Target, a VOC domain-containing protein: MTDARPDQGPTSGVTPHLTIPSRGASAAVDFYIIAFGAEVLDRRLADDGERLMHAHLRINGSSVMLNDEFPEYSGVQDVRPAGVTLLLQVADPDAWWTRALVVGGAEPVMDMADQFWGDRYGVLRDPFGHTWSIGGPTKGA

Starting design, an 80-residue minibinder: MSEKERREKEKAELFELIKKVLKNPESPEVLEVVERFSKLSLQDRIDVLKMVEEYAEEEGIEAQEPFKKIVSERRKLKKR

Co-folded model of the target and the binder:
């Protein structure tokens, strides 16, 4: 028997679960594919045929999940993400930085540079309000 | 021309300009690419970049330096 069962998601670790405002989850999936090389492991539409009830992505070897807002259940909408930065630790941080920014709509919060703690590091905000940092070894080492 | 047809034409025209920048990052077309790209919705930008990635892969073109040039020129305009 093959392991062709539906995606069960991660069984260990900590998985970010992003809420995308303004019915933007399908666009966010596309953005993360282009910007971060995301692999779509699962994607499920809500009953309205437009919003994503669930998406499971593999980004840089780890799971990230996301969904649209459902104000009819939560009582809130257009919540601004805050207080979390998702780190992408990669071998070539400049290549990842350039790819993420070329799309447009993502904005640098801290420009990619060699930092005092010894990493090459930068921080950006994606078009949906979520914050990502990209870090890796400096090329001079 | 319908709104849909106009948007598709705009994306196709931008894609042709980006091909020139892929082949030569010093091409003067990079400035027009930045300008036109800034006027697209996020979804239309993503659509164009999907076409660019497919083209670059098919042609064996490394997109890193052309993308750096696009990003760099965009940032110069934002700083004024």
């Amino acid at each position: 028997m093959t392991d062709a069962r539906p995606d069960q998601g991660p069984t260990s670790g900590v998985t970010p679960h992003l809420t995308i405002p303004s019915r933007g989850a399908s666009a966010a999936v596309d953005f993360y594919i282009i910007a971060f090389g995301a692999e779509v492991l699962d994607r499920r539409l809500a009953d309205d045929g437009e919003r994503l009830m669930h998406a499971h992505l593999r980004i840089n070897g780890s799971s990230v999940m996301l969904n649209d807002e459902f104000p009819e259940y939560s009582g809130v909408q257009d919540v601004r993400p805050a207080g979390v930065t998702l780190l992408l630790q990669v071998a070539d941080p400049d290549a990842w930085w350039t790819r993420a920014l070329v799309v447009g709509g993502a904005e640098p919060v801290m420009d990619m540079a060699d930092q005092f703690w010894g990493d090459r590091y930068g921080v950006l905000r994606d078009p949906f309000g979520h914050t990502w940092s990209i870090g890796g070894p400096t090329k001079g080492a | 021309m319908s709104e849909k047809e106009r948007r598709e034409k705009e994306k196709a025209e931008l894609f042709e300009l980006i091909k020139k920048v892929l082949k030569n990052p010093e091409s003067p077309e990079v400035l027009e690419v930045v300008e036109r790209f800034s006027k697209l919705s996020l979804q239309d930008r993503i659509d164009v970049l999907k076409m660019v990635e497919e083209y670059a892969e098919e042609e064996g073109i490394e997109a890193q330096e052309p993308f750096k040039k696009i990003v760099s020129e965009r940032r110069k305009l934002k700083k004024r």

The site on the target was largely helical, with a hydrophobic patch formed by Phe31, Ile34, Leu101, Val102 and Val103. Around it lay the loop residues Pro127 and Phe128 and the charged side chains of Asp30, Arg99, Glu107 and Asp111. The starting binder met this surface with its third and fourth helices. All structures and effects on binding described here came from computation, not experiment.

## Mutant 1: position 71

Replacing valine 71 with tyrosine in the binder's fourth helix was predicted to impair binding severely. The valine had rested against the target's Leu101 and Val102, and the mutant could not be placed reliably on the target. A large aromatic ring probably did not fit where the compact valine had been.

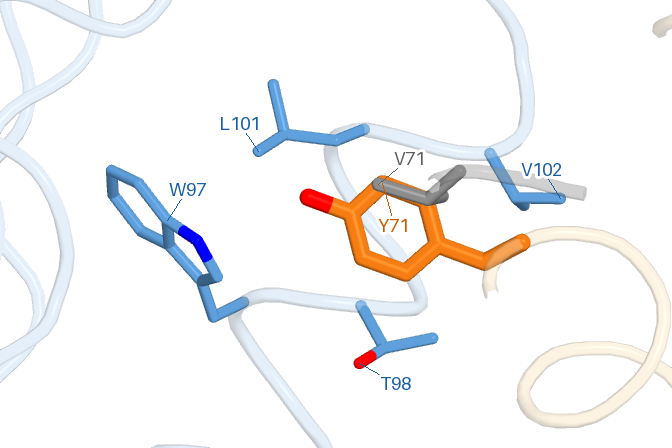
Valine 71 (gray) to tyrosine (orange), with target residues Trp97, Thr98, Leu101 and Val102 in blue. These views use one predicted model apiece and draw its polar contacts as dashes; the text goes by what most predictions agree on, which may be fewer bonds.

## Mutant 2: position 53

Computed binding went up with glutamate 53 to lysine, in the third helix. The binder gave up a salt bridge to the target's Arg99, and the lysine lay against the target's Ile33 instead. The salt bridge may have been worth less than the cost of holding a carboxylate beside a hydrophobic patch. This mutant became the best design so far.

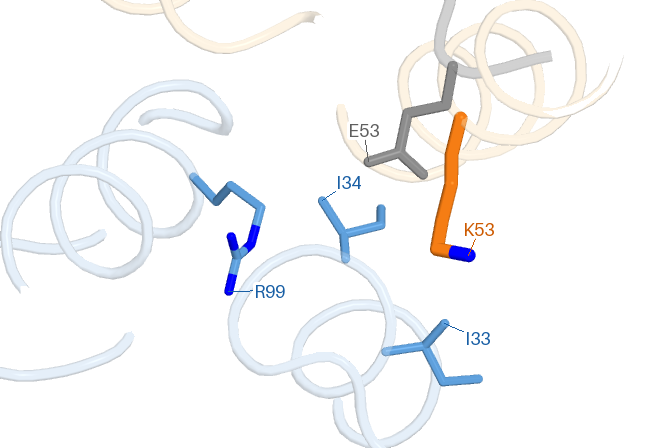
Glutamate 53 to lysine, near target residues Ile33, Ile34 and Arg99.

## Mutant 3: position 45

With arginine 45 to glutamine, also in the third helix, the modelled interface deteriorated sharply relative to the Lys53 design. The arginine had only grazed the target's Val103, Gly104 and Gly105. The mutant bound in a different orientation, with Gln45 hydrogen-bonded to the target's Arg99, suggesting that a residue with little direct contact could still help position the binder.

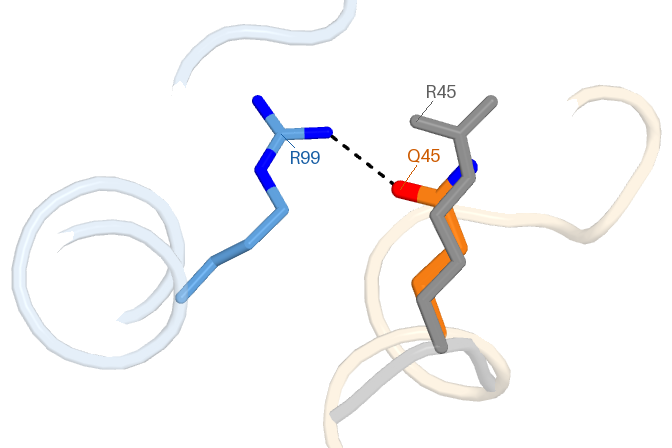
Arginine 45 to glutamine, with target Arg99 and the earlier binder superimposed on the new pose.

## Mutant 4: positions 43 and 46

A mutant combining glutamine 43 to glutamate with isoleucine 46 to lysine was expected to be a much weaker binder. On the third helix, Gln43 had brushed the target's Ala27, while Ile46 had sat against Ala27 and Asp30. No dependable binding arrangement emerged for the mutant. Burying new charges may have been costly, but the two effects could not be separated.

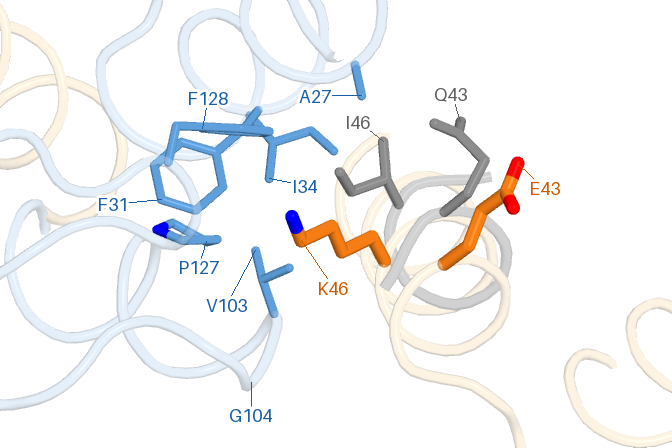
Glutamine 43 to glutamate and isoleucine 46 to lysine, overlaid on the earlier pose near target Ala27, Phe31, Ile34 and Phe128.

## Mutant 5: position 53

Lysine 53 to phenylalanine left computed binding about the same. The ring lay against the target's Ile34 and Arg99 rather than Ile33, while the binder's Lys50 lost its packing against target Asp30. Gains and losses may have cancelled, and the best design so far kept Lys53.

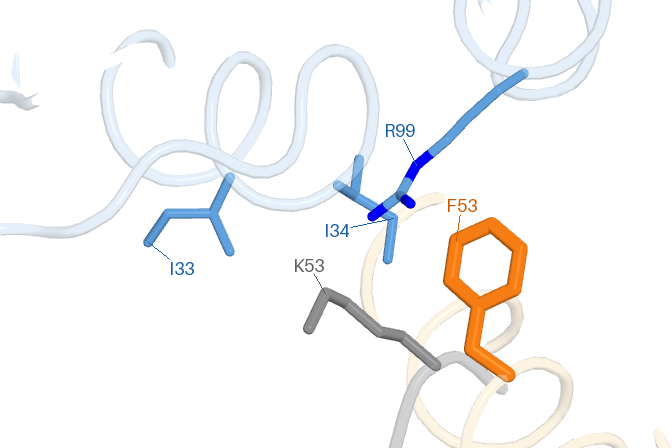
Lysine 53 to phenylalanine, beside target Ile33, Ile34 and Arg99.

## Mutant 6: position 50

Changing lysine 50 to tyrosine in the third helix was computed to be roughly neutral. A hydrogen bond to the target's Asp30 replaced the salt bridge, and the ring reached target Ile33 and Ile34 as well. The broader contact perhaps only compensated for the lost charge pairing, and Lys50 stayed.

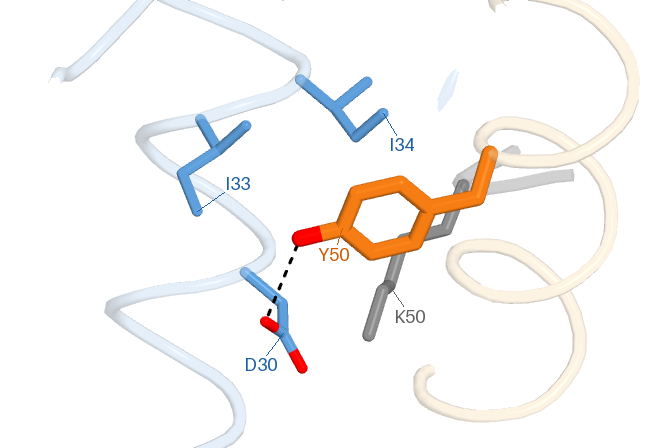
Lysine 50 to tyrosine, with target Asp30, Ile33 and Ile34.

## Mutant 7: positions 49 and 67

Together, leucine 49 to isoleucine and phenylalanine 67 to methionine were predicted to impair binding greatly. In the third helix, Leu49 had touched the target's Ile34, Val102 and Val103, but isoleucine no longer reached Val102. In the fourth, Met67 touched that valine as the phenylalanine had. Both replacements were hydrophobic, so shape was the likely problem, although either could have been responsible.

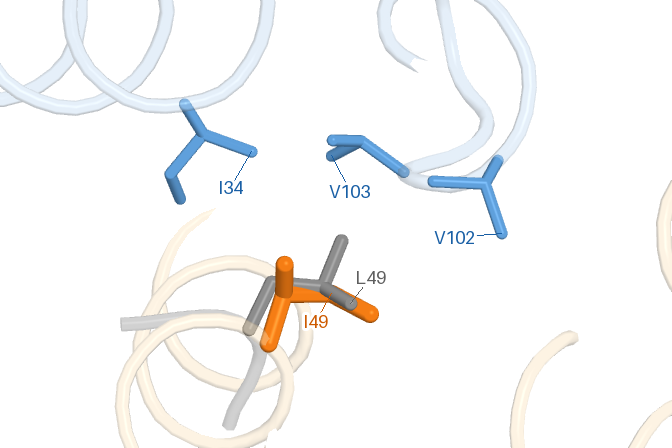
Leucine 49 to isoleucine, with target Ile34, Val102 and Val103.

## Mutant 8: positions 46 and 71

Computed binding fell steeply when isoleucine 46 to tyrosine was paired with valine 71 to methionine. Ile46 had contacted the target's Ala27 and Asp30, and Val71 its Leu101 and Val102, but the mutant's placement was too uncertain to assign contacts. Either longer side chain might have crowded the interface, and neither was kept.

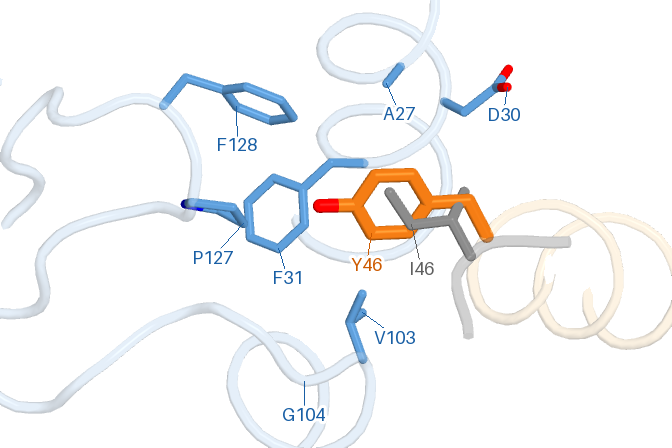
Isoleucine 46 to tyrosine, among target residues including Ala27, Asp30, Phe31 and Phe128.

## Mutant 9: position 49

Leucine 49 to tyrosine was computed to be highly unfavorable. The tyrosine touched the same target residues, Ile34, Val102 and Val103. Nearby, the binder's Ile46 gained contact with target Ile34, and its Lys50 stopped packing against target Asp30. These modest shifts did not explain so large a loss, though a rigid ring with a polar tip may have suited the patch poorly.

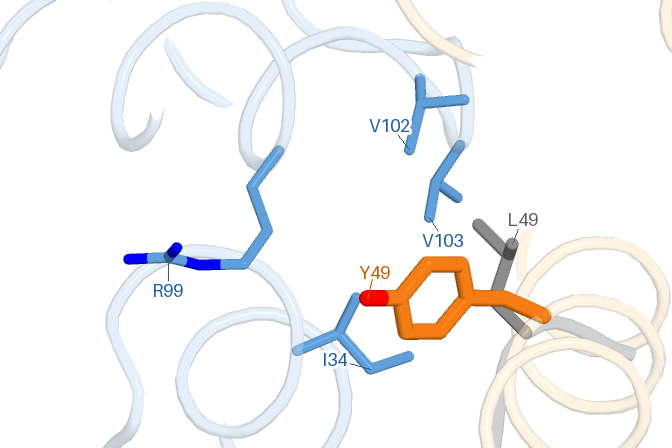
Leucine 49 to tyrosine, with target Ile34, Arg99, Val102 and Val103.

## Mutant 10: positions 49 and 53

The mutant carrying leucine 49 to methionine and lysine 53 to phenylalanine was expected to be a stronger binder. Met49 kept only the contact with target Val102, while Phe53 left target Ile33 to cover Ile34, Arg99 and Val102. Elsewhere, the binder's Gln43 gained a hydrogen bond to target Asp30, its Gln64 traded contact with target Ala95 for a hydrogen bond to Thr98, and its Arg75 met target Pro108.

Phe53 alone had made little difference, so the gain appeared to need Met49, by itself or in partnership. A flexible methionine may have let the ring settle one helical turn away. Both replacements entered the best design so far.

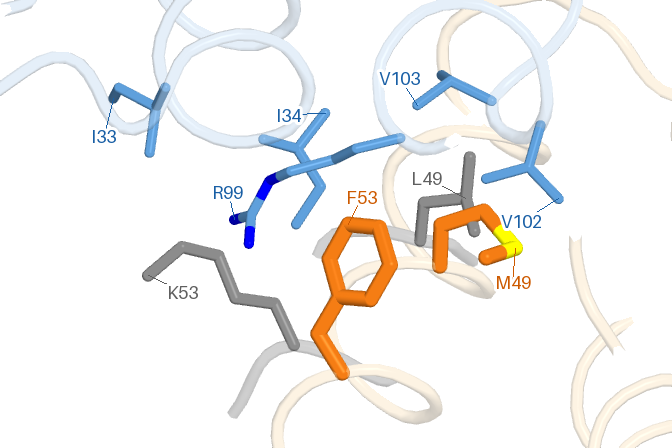
Leucine 49 to methionine and lysine 53 to phenylalanine, with target Ile33, Ile34, Arg99, Val102 and Val103.

## Mutant 11: position 45

On this new background, arginine 45 to phenylalanine sent computed binding far down. The ring leaned on the target's Gly104, which the arginine had only skimmed, and binder Met49 reached target Val103, but binder Gln43 lost its hydrogen bond to target Asp30. Since glutamine had also fared badly here, arginine's charge or reach probably mattered.

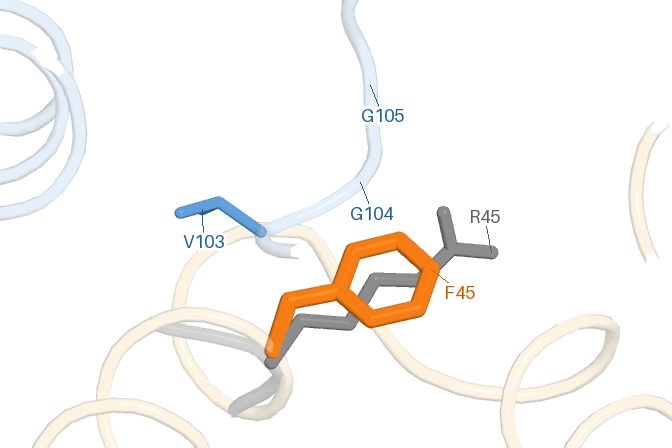
Arginine 45 to phenylalanine, beside target Val103, Gly104 and Gly105.

## Mutant 12: position 42

The modelled interface deteriorated greatly with leucine 42 to tryptophan, in the third helix. Leucine had nestled against the target's Pro127 and Phe128, whereas tryptophan touched Ala27, Phe31 and Pro127. Although binder Met49 gained target Val103, the links from binder Gln43 and Arg75 to target Asp30 and Pro108, respectively, disappeared. The bulky indole may have nudged the binder out of position.

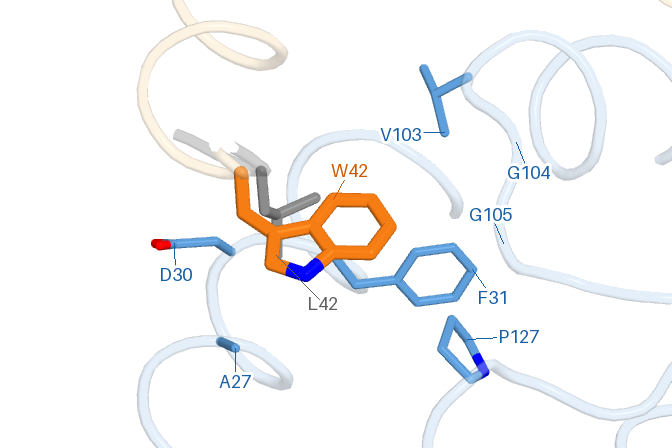
Leucine 42 to tryptophan near target Ala27, Phe31 and Pro127, with the earlier binder superimposed on the new pose.

## Mutant 13: position 53

Phenylalanine 53 to tryptophan was predicted to have little effect on binding. The larger ring kept the target's Arg99 but left Ile34 and Val102, and binder Arg75 lost target Pro108. In possible compensation, binder Met49 picked up target Ile34 and Val103, and binder Arg45 also reached that valine. Phe53 was retained.

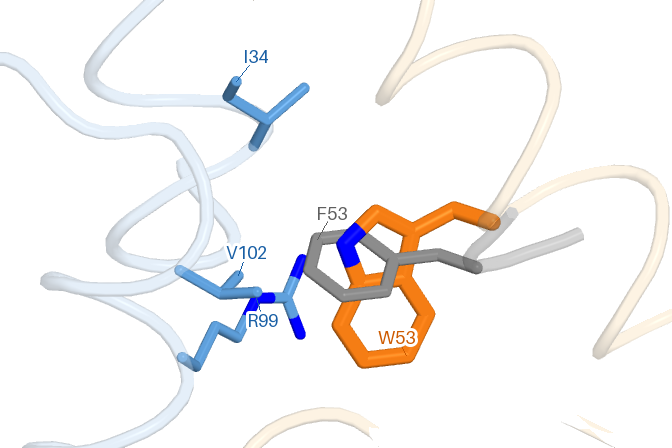
Phenylalanine 53 to tryptophan, with target Ile34, Arg99 and Val102.

## Mutant 14: position 74

Changing arginine 74 to alanine in the fourth helix was computed to be unfavorable. The arginine had hydrogen-bonded to the backbone of the target's Leu101 and Val102, near the end of a helix, where carbonyl groups are often free to accept such bonds. Alanine made no lasting contact, and a new one between binder Phe37 and target Val103 apparently could not compensate.

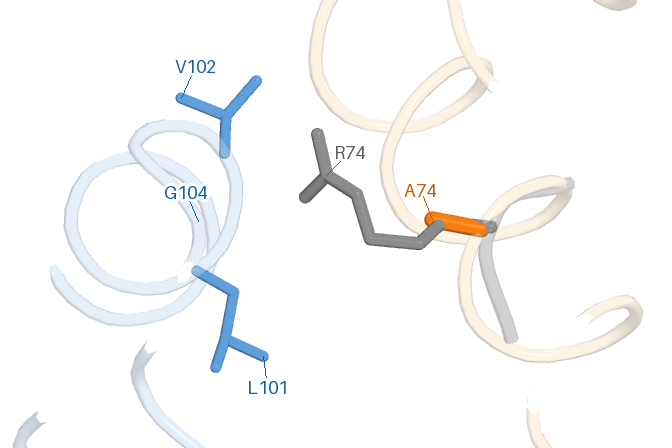
Arginine 74 to alanine, with target Leu101, Val102 and Gly104.

## Mutant 15: position 42

Leucine 42 to methionine gave what was expected to be a weaker binder. Methionine held on to the target's Pro127 but not Phe128, and the hydrogen bond from binder Gln43 to target Asp30 was lost. Leucine's branched tip seemed to fit this loop better than an unbranched chain of similar size.

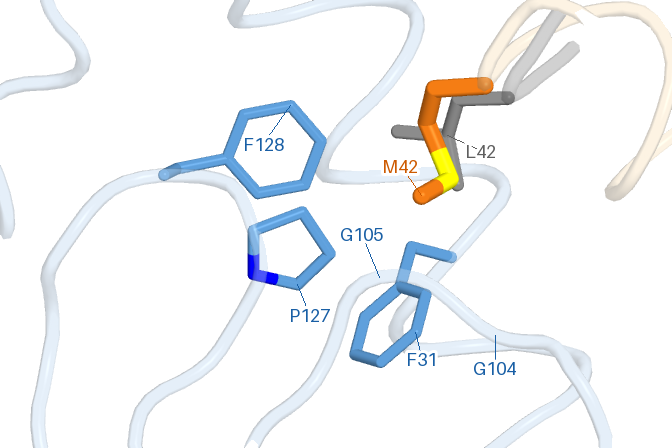
Leucine 42 to methionine, near target Phe31, Pro127 and Phe128.

## Mutant 16: position 46

Isoleucine 46 to lysine, this time alone, was predicted to impair binding severely. The lysine formed a salt bridge with the target's Asp30 and still touched Ile34, but exchanged Phe31 for Ile33. The binder also lost contacts from Leu42 to target Pro127, Gln43 to target Asp30 and Lys50 to target Ile34, while its Phe37 gained target Val103. The new charge pair apparently could not repay the disturbed hydrophobic packing.

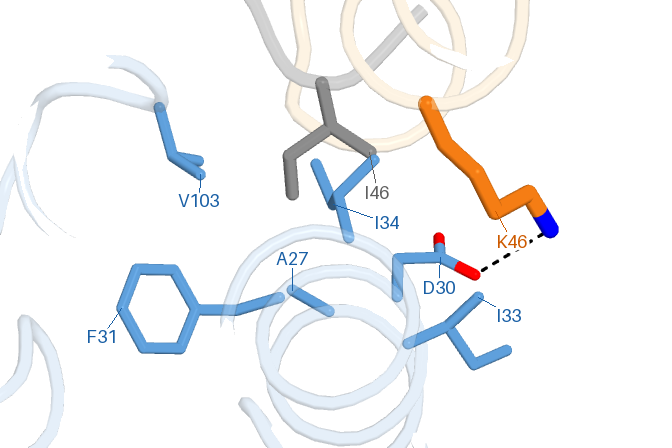
Isoleucine 46 to lysine, among target residues including Asp30, Phe31, Ile33 and Ile34.

## Mutant 17: position 37

With phenylalanine 37 to histidine, in the second helix, the modelled interface improved. Phenylalanine had made only glancing contact with the target's Val102 and Val103, whereas histidine hydrogen-bonded to the Val103 backbone. The binder's Met49 and Phe53 also closed onto that valine. The smaller, polar ring probably satisfied a backbone group that phenylalanine could not, and His37 joined the best design so far.

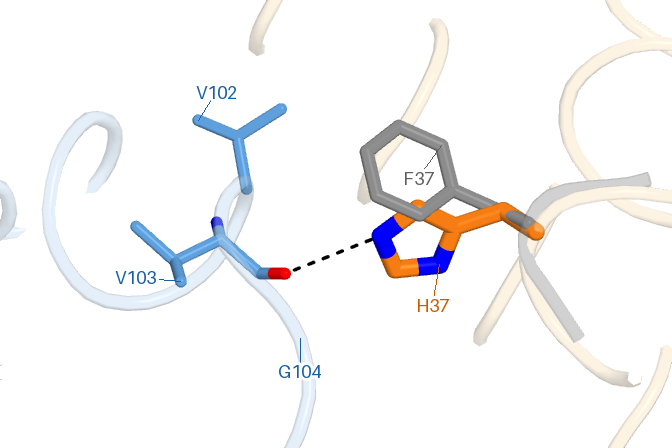
Phenylalanine 37 to histidine, beside target Val102, Val103 and Gly104.

## Mutant 18: position 42

Computed binding went down when leucine 42 was changed to tyrosine in the His37 design. Tyrosine touched the target's Ala27, hydrogen-bonded to its backbone and kept Phe128, but lost Pro127. The binder's Gln43 and Ile46 lost interactions with target Asp30, as did its Arg45 with target Gly104. Like tryptophan and methionine, tyrosine failed to span both loop residues, which may explain the preference for leucine.

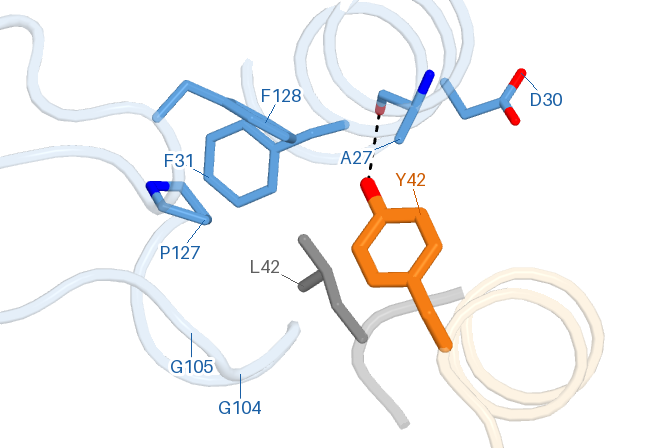
Leucine 42 to tyrosine, near target Ala27, Asp30, Pro127 and Phe128.

## Mutant 19: position 64

Glutamine 64 to methionine, in the fourth helix, left predicted binding essentially unchanged. Glutamine had hydrogen-bonded to the target's Thr98 and the backbone of Asp94, while methionine simply lay against Ala95 and Thr98. Nonpolar contact seemed an even exchange for those bonds, and Gln64 stayed.

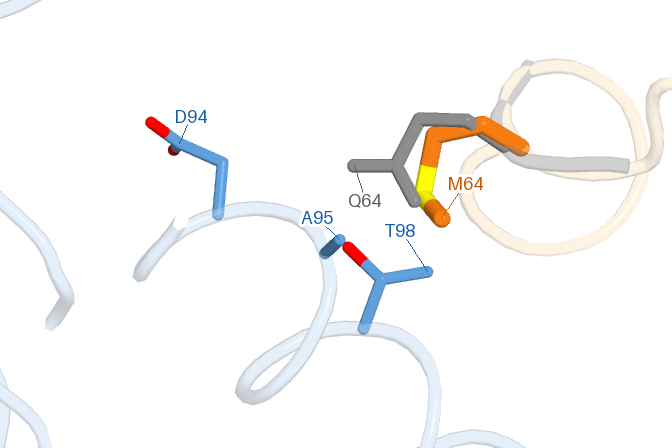
Glutamine 64 to methionine, with target Asp94, Ala95 and Thr98.

## The design and its interface

The best design overall was mutant 17, which was expected to be a much stronger binder than the starting design. It differed from the start by phenylalanine 37 to histidine, leucine 49 to methionine and glutamate 53 to phenylalanine.

Its sequence: MSEKERREKEKAELFELIKKVLKNPESPEVLEVVERHSKLSLQDRIDVMKMVFEYAEEEGIEAQEPFKKIVSERRKLKKR

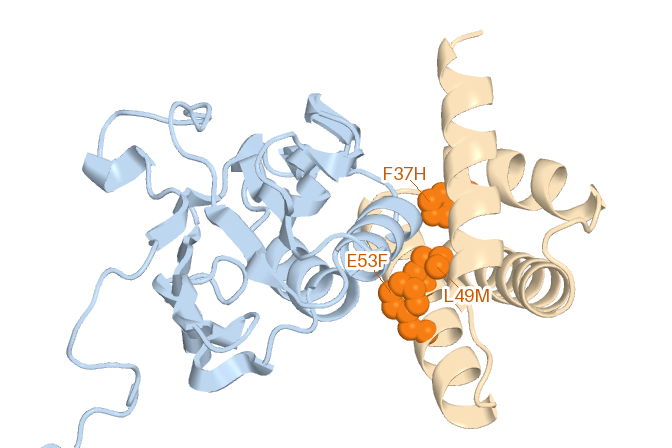
The final complex, with the target in pale blue, the binder in pale orange and the side chains that differ from the start as orange spheres.

The predictions favored a closely fitted hydrophobic face on the binder: Leu42 against the target's Pro127 and Phe128, Ile46 against its Phe31 and Ile34, and Met49, Phe53, Phe67, Ile70 and Val71 around its Val102. They also favored hydrogen-bonding side chains, the binder's His37 and Arg74, directed at the target backbone from Leu101 to Val103, and arginine at binder position 45 despite its light contact. Salt bridges from binder Arg75 and Lys78 to target Asp111 and Glu107 completed the interface, though their value was not tested.

Binder positions 50 and 64 each tolerated a different chemistry, and position 53 accepted lysine or an aromatic ring, with glutamate less favorable. The predictions disfavored tyrosine at 49 or 71, lysine at 46, alanine at 74 and every replacement tried at 42 and 45. At the closely packed positions, they favored keeping the fit of the side chain over adding bulk, a hydrogen bond or a salt bridge.